Residue replacements in a minibinder against a Bacillaceae DUF2188 protein

Target, a DUF2188 domain-containing protein from Bacillaceae: MSWTKNDYPNSMKNLPEATRNKAIEIANALLDDQYDEGRAIAIATSQAEKMKNENQEMYHVVPHDDKWAIKKENSNEVDEIFTTKQEAMEKGHSLIKTEDVHLTIHRQDGTIERVQNQGS

Starting minibinder, 63 residues: MSPAEMKRWIRLIAILYDLTLDLPDDEAIDLINDAMSDYDPGMSDEEFIAHFQEALRRVRARQ

Predicted complex (target, then binder):
């Protein structure tokens, strides 16, 4: 039996949608081995919450030559280059909204200006 | 986390889950959550599992 975003355990109803979808994915993987449903749901919920808070993708808005770029923290390559900081920040804010990521915004000199996330 | 890293993470969770079937639910959940909070992407699967089995051995010794 597989859970979906439209048919999930009641215990997940108060999770944020992105967290709930990850919990469903983990729970389905565990249930494929036909183990205890309650234990699988509890572990899936806990791990999905930790993924959001501790293994969340970290994106950076950084100066790049005479322009600006978005890159992942653990990447040696930039993901996309923009003419202005404002354009890079707009893309970064879109990523926060859709992918539940942290965004670190740098100043022109490379120092950190601020960190943004999906606060509430 | 990339899709590949996420699939590896889920696979590791499933392995740890299978190793803890003999434990009470609350204890297994705590062990797995603790192990995954210490997850190091530079560590091999075998090394990670060995560290978990040592922690599991300590828990079983308390019973």
């Amino acid at each position: 039996m597989s859970w979906t975003k439209n048919d999930y355990p009641n215990s997940m109803k108060n999770l944020p949608e992105a967290t709930r979808n990850k919990a469903i994915e983990i729970a389905n993987a565990l249930l494929d081995d036909q183990y205890d449903e309650g234990r699988a749901i509890a572990i899936a919920t806990s791990q999905a919450e930790k993924m959001k808070n501790e293994n969340q993708e970290m994106y950076h808005v950084v100066p790049h030559d005479d322009k600006w770029a978005i890159k992942k923290e653990n990447s040696n390559e930039v993901d996309e280059i923009f003419t202005t900081k404002q354009e890079a920040m707009e893309k970064g804010h879109s990523l926060i909204k859709t992918e539940d990521v942290h965004l670190t915004i740098h100043r022109q000199d490379g120092t950190i200006e601020r960190v943004q996330n999906q606060g509430s | 986390m990339s899709p590949a890293e996420m699939k590896r993470w889920i696979r590791l969770i499933a392995i740890l889950y299978d190793l803890t079937l003999d434990l009470p639910d609350d204890e297994a959940i705590d062990l797995i959550n603790d192990a995954m909070s210490d997850y190091d992407p530079g560590m091999s699967d075998e090394e990670f599992i060995a560290h978990f089995q040592e922690a599991l051995r300590r828990v079983r010794a308390r019973q």

The target site is mostly helical. Its nonpolar residues include Ile26, Ala29, Leu30, Ala42, Ile43 and Met51, interspersed with polar and charged residues such as Asp33, Arg39, Ser46, Gln47, Lys50 and Glu54. A loop contributes Tyr35 and Asp36.

All structures and binding effects described here are computed, and none has been measured experimentally. Each mutant is made from, and compared with, the baseline, meaning the best design up to that point. The first baseline is the starting minibinder, which cannot be placed on the target with confidence.

Mutant 1. I29Y exchanges an isoleucine in binder helix 2, which has no reliably assigned target partner, for a larger aromatic residue. The mutant ranks about level with the baseline and is not kept. Its position on the target is still uncertain.

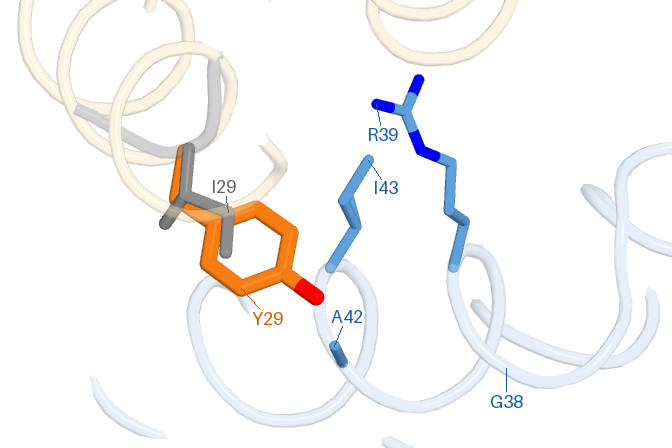
The I29Y replacement, with the old binder superimposed on the new pose, showing the old side chain in gray, the new one in orange and target Gly38, Arg39, Ala42 and Ile43 in blue. Here and below, any dashes link polar atoms that lie close in one sampled model; a bond that most other predictions lack is treated as absent in the text.

Mutant 2. P24L replaces a binder loop proline, whose contacts are likewise unknown, with leucine. Predicted binding is essentially unchanged, and proline stays. A freer backbone and a larger nonpolar side chain here do not produce a dependable binding arrangement.

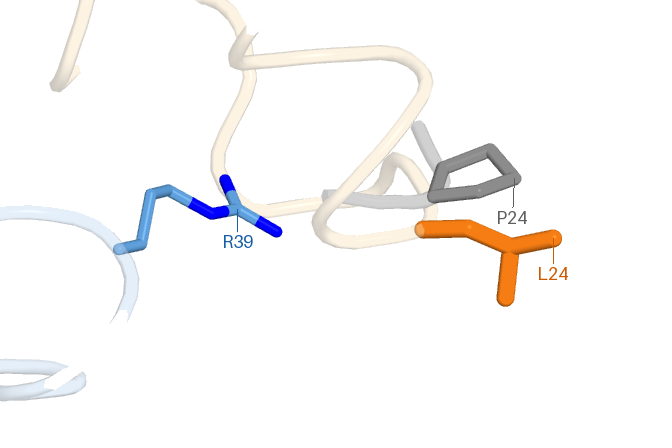
The P24L replacement, shown with target Arg39.

Mutant 3. L21Y puts tyrosine in place of a binder loop leucine with no established contacts. The ranking hardly moves, so the baseline stands. The complex remains too uncertain for any interaction to be assigned to the ring or its hydroxyl.

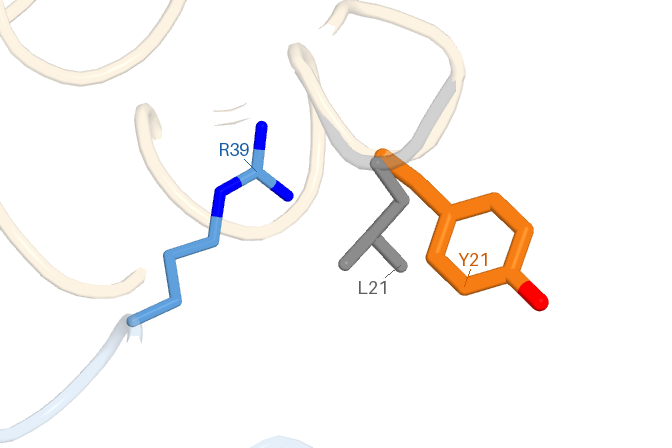
L21Y and target Arg39, with the old binder superimposed on the new pose.

Mutant 4. M1L changes the binder's N-terminal methionine, whose partners are undefined, to leucine. This replacement is predicted to be neutral and is set aside. Trading one nonpolar side chain for another at the chain end leaves the placement unresolved.

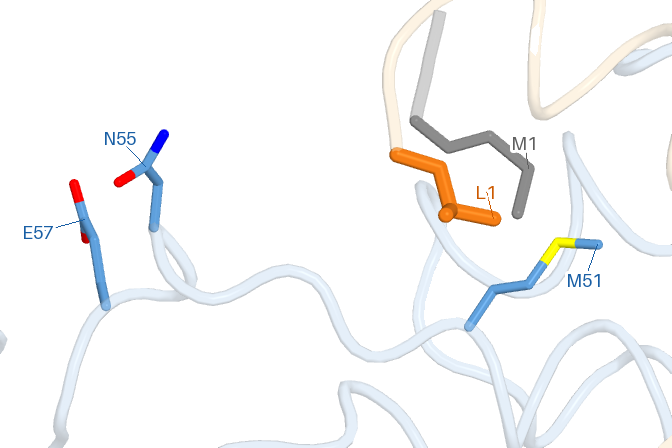
M1L, shown with target Met51, Asn55 and Glu57.

Mutant 5. D25Y replaces an aspartate in binder helix 2, also without assignable contacts, with an uncharged aromatic residue. The mutant ranks much like the baseline and is not carried forward. Again no trustworthy model of the complex emerges.

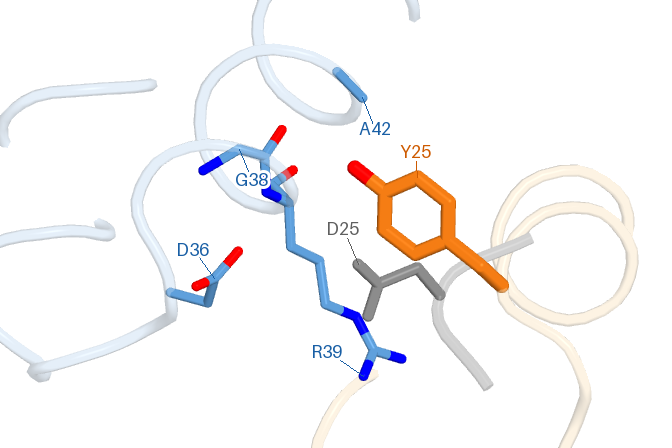
D25Y, shown with target Asp36, Gly38, Arg39 and Ala42.

Mutant 6. M1P substitutes a rigid proline for the binder's flexible Met1, which still has no defined partner. No appreciable change in binding is predicted, and the baseline is retained. The binder's orientation on the target stays in doubt.

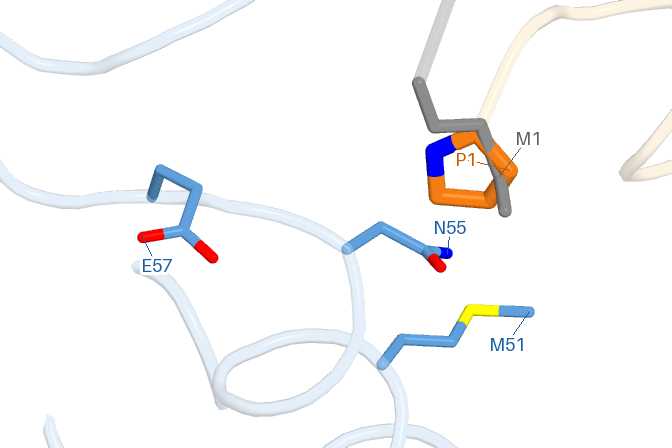
M1P, shown with target Met51, Asn55 and Glu57.

Mutant 7. D25G removes the side chain of binder Asp25, whose contacts remain unknown. The two designs rank about equally, and aspartate is kept. Since neither is reliably placed, the tie says little about what this residue could do in a formed interface.

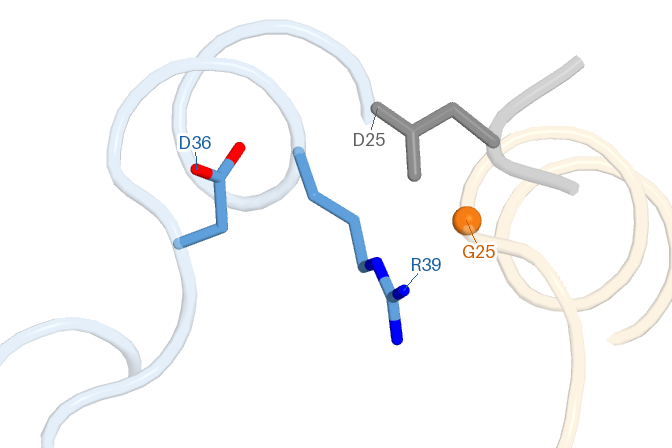
D25G, shown with target Asp36 and Arg39.

Mutant 8. Y17M replaces a tyrosine in binder helix 1, with no dependable contacts, by a slimmer, flexible methionine. The mutant ranks far higher and becomes the baseline. The binder now takes a defined position, with Met17 nestled against target Leu30, Tyr35, Arg39 and Ile43. These residues offer a largely nonpolar surface, since even arginine has a hydrocarbon stem. Methionine can probably bend to fit this surface, where the rigid ring and polar hydroxyl of tyrosine may be hard to accommodate.

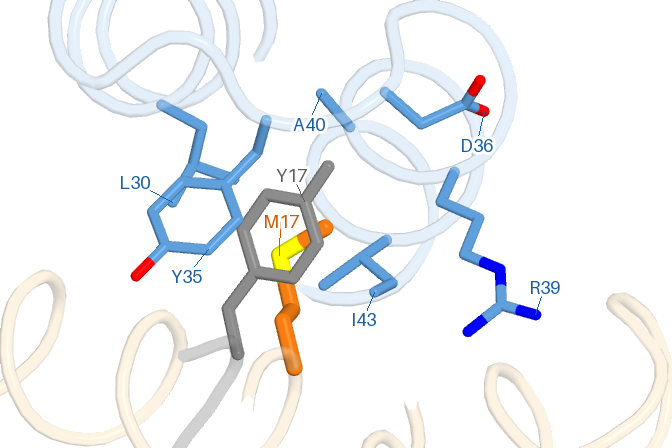
Y17M, shown with target Leu30, Tyr35, Asp36, Arg39, Ala40 and Ile43.

Mutant 9. I29A shortens binder Ile29, which in the new baseline rests against target Arg39, Ala42 and Ile43. The replacement is predicted to weaken binding greatly and is discarded. Alanine only grazes target Ala42 and Ile43 and no longer reaches Arg39. A new contact elsewhere, between binder Ile13 and target Gln47, does not make up the difference. Helix 2 appears to need more nonpolar bulk here than a methyl group supplies.

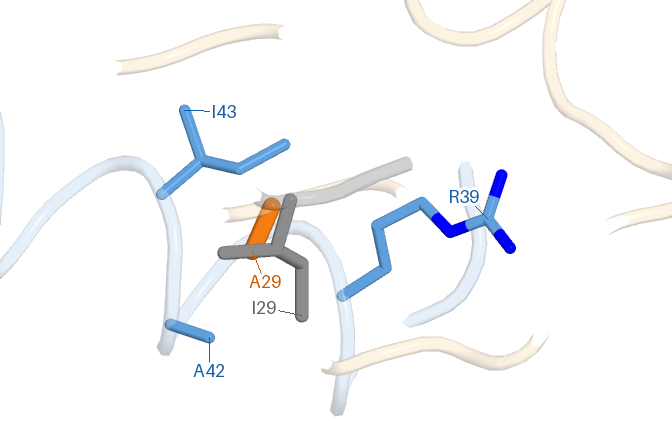
I29A, shown with target Arg39, Ala42 and Ile43.

Mutant 10. A14T alters binder Ala14 in helix 1, which lies against target Tyr35 and makes a backbone hydrogen bond to it. This mutant ranks lower, leaving the baseline as it is. Threonine preserves both interactions, but binder Met17 loses its contact with target Leu30. Threonine branches at its β-carbon, close to the backbone, and suits a helix less well than alanine. It may therefore disturb the packing of Met17, about one turn away.

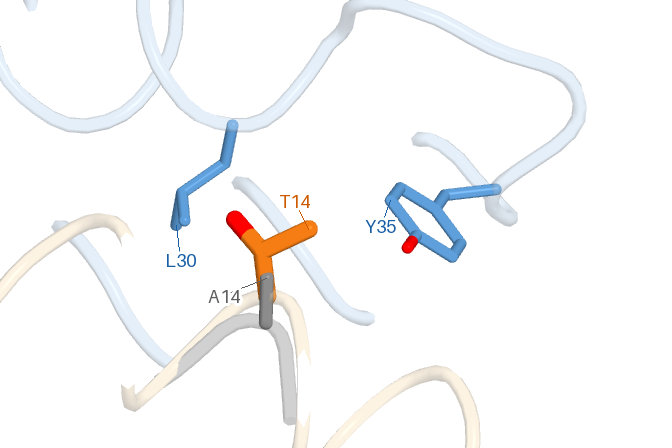
A14T, shown with target Leu30 and Tyr35.

Mutant 11. I10W and A14V together enlarge two residues on the same face of binder helix 1. In the baseline, Ile10 contacts target Ala29, while Ala14 has its packing and backbone hydrogen bond with target Tyr35. The pair is predicted to be very harmful, and neither replacement is kept. The binder can no longer be positioned reliably. Tryptophan may be too large for the space against the target helix, and valine shares the β-branching of threonine, but their effects cannot be separated.

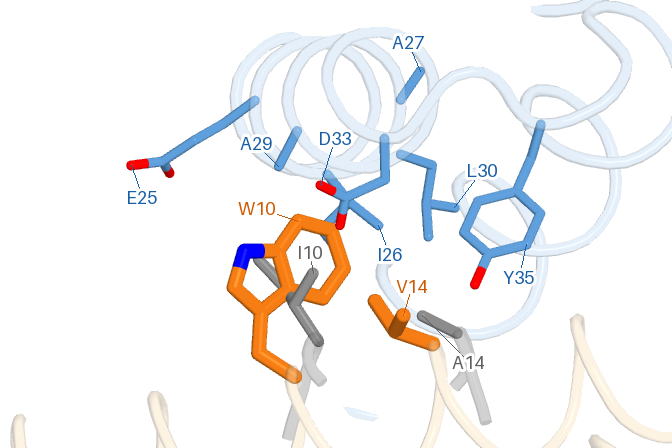
I10W and A14V, shown with target residues including Ile26, Ala29, Leu30, Asp33 and Tyr35.

Mutant 12. I10D places a short acidic side chain where binder Ile10 meets target Ala29. The design ranks far lower, so isoleucine stays. With this replacement alone, the defined binding arrangement disappears. A likely explanation is that the carboxylate would have to shed water against a nonpolar patch that offers no compensating partner. Aspartate is also a relatively poor helix former.

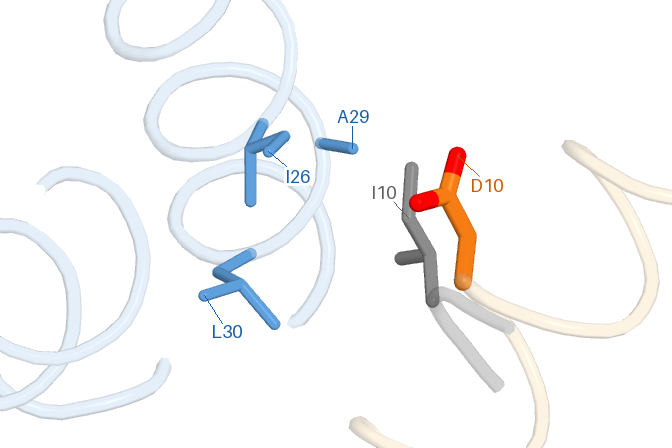
I10D, shown with target Ile26, Ala29 and Leu30.

Mutant 13. M17K and P24R add two positive charges to the binder. Met17 sits among target Leu30, Tyr35, Arg39 and Ile43, whereas the loop residue Pro24 only brushes target Arg39. Binding is predicted to be much weaker, and both replacements are dropped. No reliable complex remains to inspect. Lysine plausibly brings a charge into nonpolar surroundings, and either new residue could be repelled by target Arg39, so the loss cannot be assigned to one of them.

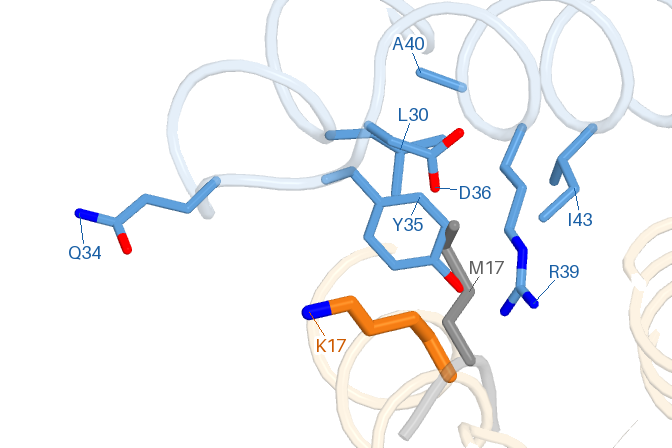
M17K, shown with target residues including Leu30, Tyr35, Arg39 and Ile43.

Mutant 14. M1P and A14K change the binder's N-terminus and helix 1 together. Met1 touches target Met51, and Ala14 engages target Tyr35 through packing and a backbone hydrogen bond. The mutant ranks higher, and both replacements enter the baseline. Binder Pro1 contacts target Met51 and Asn55. Binder Lys14 retains the interactions with target Tyr35, lies against Leu30 and Asp33, and forms a salt bridge with Asp33. Unlike threonine and valine, lysine is unbranched, which may let its stem cover nonpolar surface while its amine reaches the acid. The credit cannot be divided, however: M1P was tested alone only in a design with no defined interface.

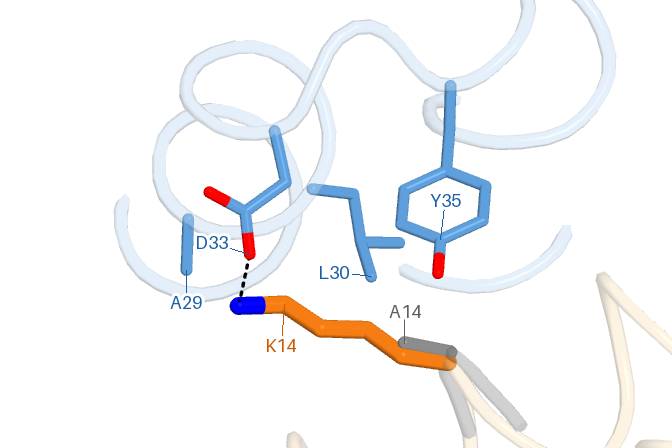
A14K, shown with target Ala29, Leu30, Asp33 and Tyr35.

Mutant 15. W9R substitutes arginine for a tryptophan in binder helix 1 that leans on target Met51. The replacement is predicted to strengthen binding and is carried into the baseline. Arg9 keeps the contact with target Met51 and adds a salt bridge to Glu54. Elsewhere, binder Ile13 gains contact with target Gln47, binder Ile29 loses contact with target Ile43, and binder Asn33 gives up a hydrogen bond to target Gln47. Adding a charge pair while retaining local packing probably outweighs these losses.

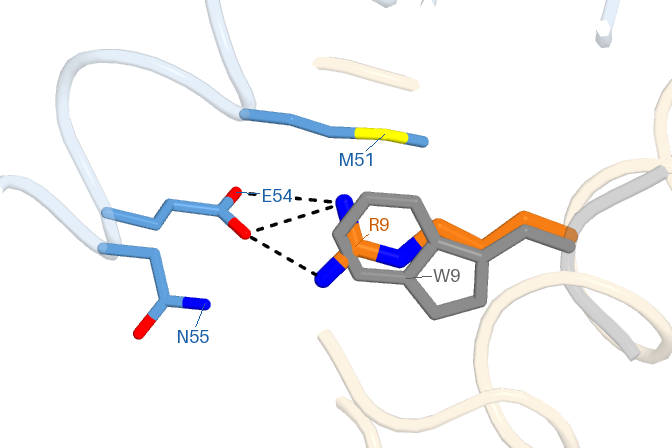
W9R, shown with target Met51, Glu54 and Asn55.

Mutant 16. L19E introduces an acid at binder Leu19, a helix 1 residue with no persistent target contact. The change is predicted to be harmless but brings no gain, and it is not adopted. Glutamate also finds no lasting partner, which suggests that this position lies outside the binding face.

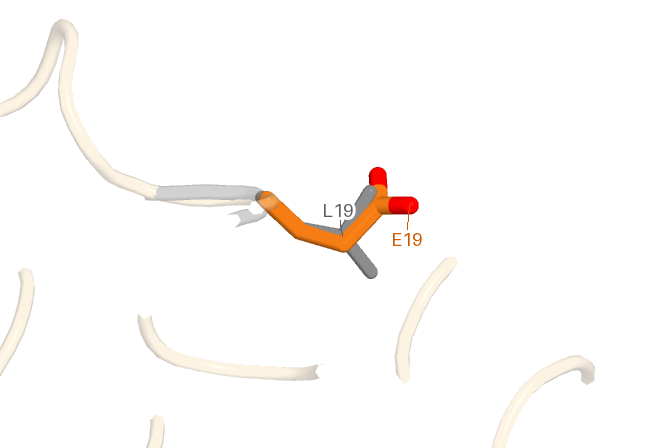
L19E, with no target residue near enough to be drawn.

Mutant 17. S37D places a negative charge in binder helix 2, where Ser37 makes marginal contact with target Lys50. The ranking is about the same, and serine remains. Aspartate stays at the fringe of that lysine and forms no salt bridge. Merely bringing opposite charges near each other seems insufficient, perhaps because both remain well hydrated.

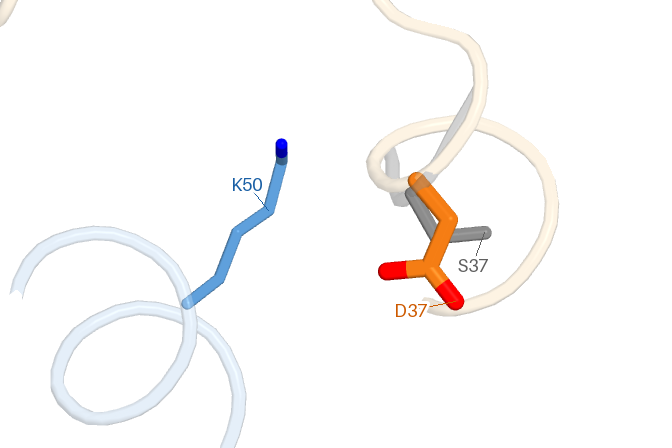
S37D, shown with target Lys50.

Mutant 18. N33V makes a polar position in binder helix 2 nonpolar. In the current baseline, Asn33 only skims target Ala42, Ile43, Ser46 and Gln47. The mutant ranks alongside the baseline and does not displace it. Valine settles against target Ser46, while the other light contacts disappear. Packing against a small polar residue probably buries too little nonpolar surface to matter.

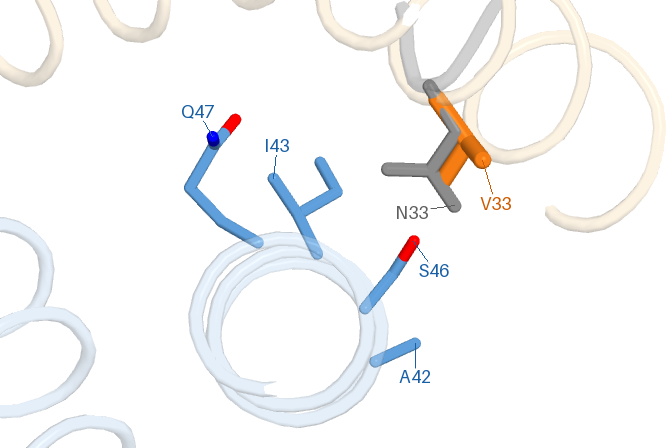
N33V, shown with target Ala42, Ile43, Ser46 and Gln47.

Mutant 19. E54R reverses the charge of the binder's own Glu54, in helix 3, which makes no sustained contact with the target. Predicted binding is largely unaffected, and the baseline is unchanged. Arginine does not engage the target either, consistent with a position away from the interface.

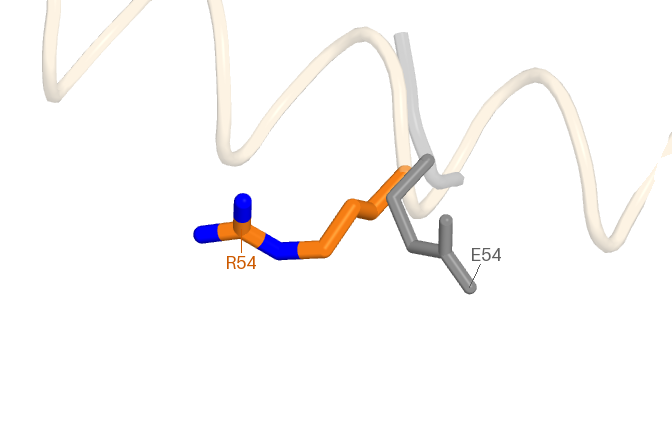
E54R in the binder, with no target residue near enough to be drawn.

The best design overall is mutant 15, which carries M1P, W9R, A14K and Y17M. It ranks far higher than the starting minibinder, and its interface is predicted with confidence.

Final sequence: PSPAEMKRRIRLIKILMDLTLDLPDDEAIDLINDAMSDYDPGMSDEEFIAHFQEALRRVRARQ

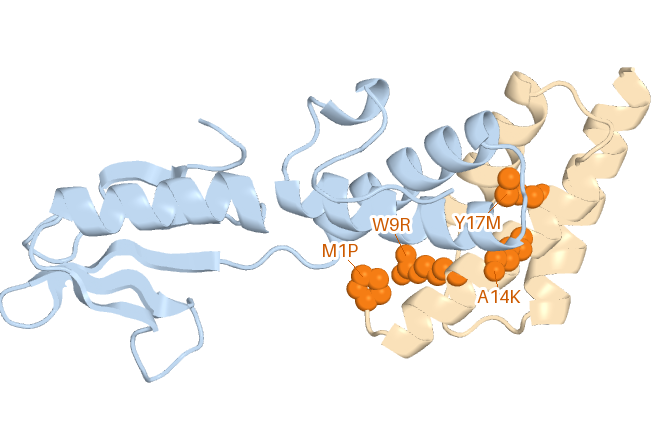
The whole final complex, with the target in pale blue, the binder in pale orange and the side chains that differ from the start as orange spheres.

For this target, the predictions favor a binder whose helix 1 presents a nonpolar face. The clearest preference is for a flexible methionine over tyrosine at binder position 17, against target Leu30, Tyr35, Arg39 and Ile43. A medium-sized hydrophobic residue such as isoleucine suits binder position 10, against target Ile26 and Ala29, and position 29 in helix 2, against target Arg39 and Ala42. Binder Met6, Ile13, Ile32 and Met36 extend the modelled packing, although none of them is varied here.

Around this core, the predictions favor long basic side chains that both pack and reach a target acid: binder Arg9 with target Glu54, and binder Lys14 with target Asp33, the latter supported only in combination with binder Pro1. In the modelled complex, binder Asp18 also hydrogen-bonds to target Tyr35. Target Arg39 is held by a salt bridge with binder Asp25 and by backbone hydrogen bonds with binder Thr20 and Leu23.

The predictions disfavor aspartate at binder position 10, truncation to alanine at 29 and β-branched threonine at 14. On the less direct evidence of paired replacements, they also argue against tryptophan at 10 with valine at 14, and lysine at 17 with arginine at 24. The replacements tried at binder positions 19, 33, 37 and 54, at or beyond the edge of the interface, make little predicted difference.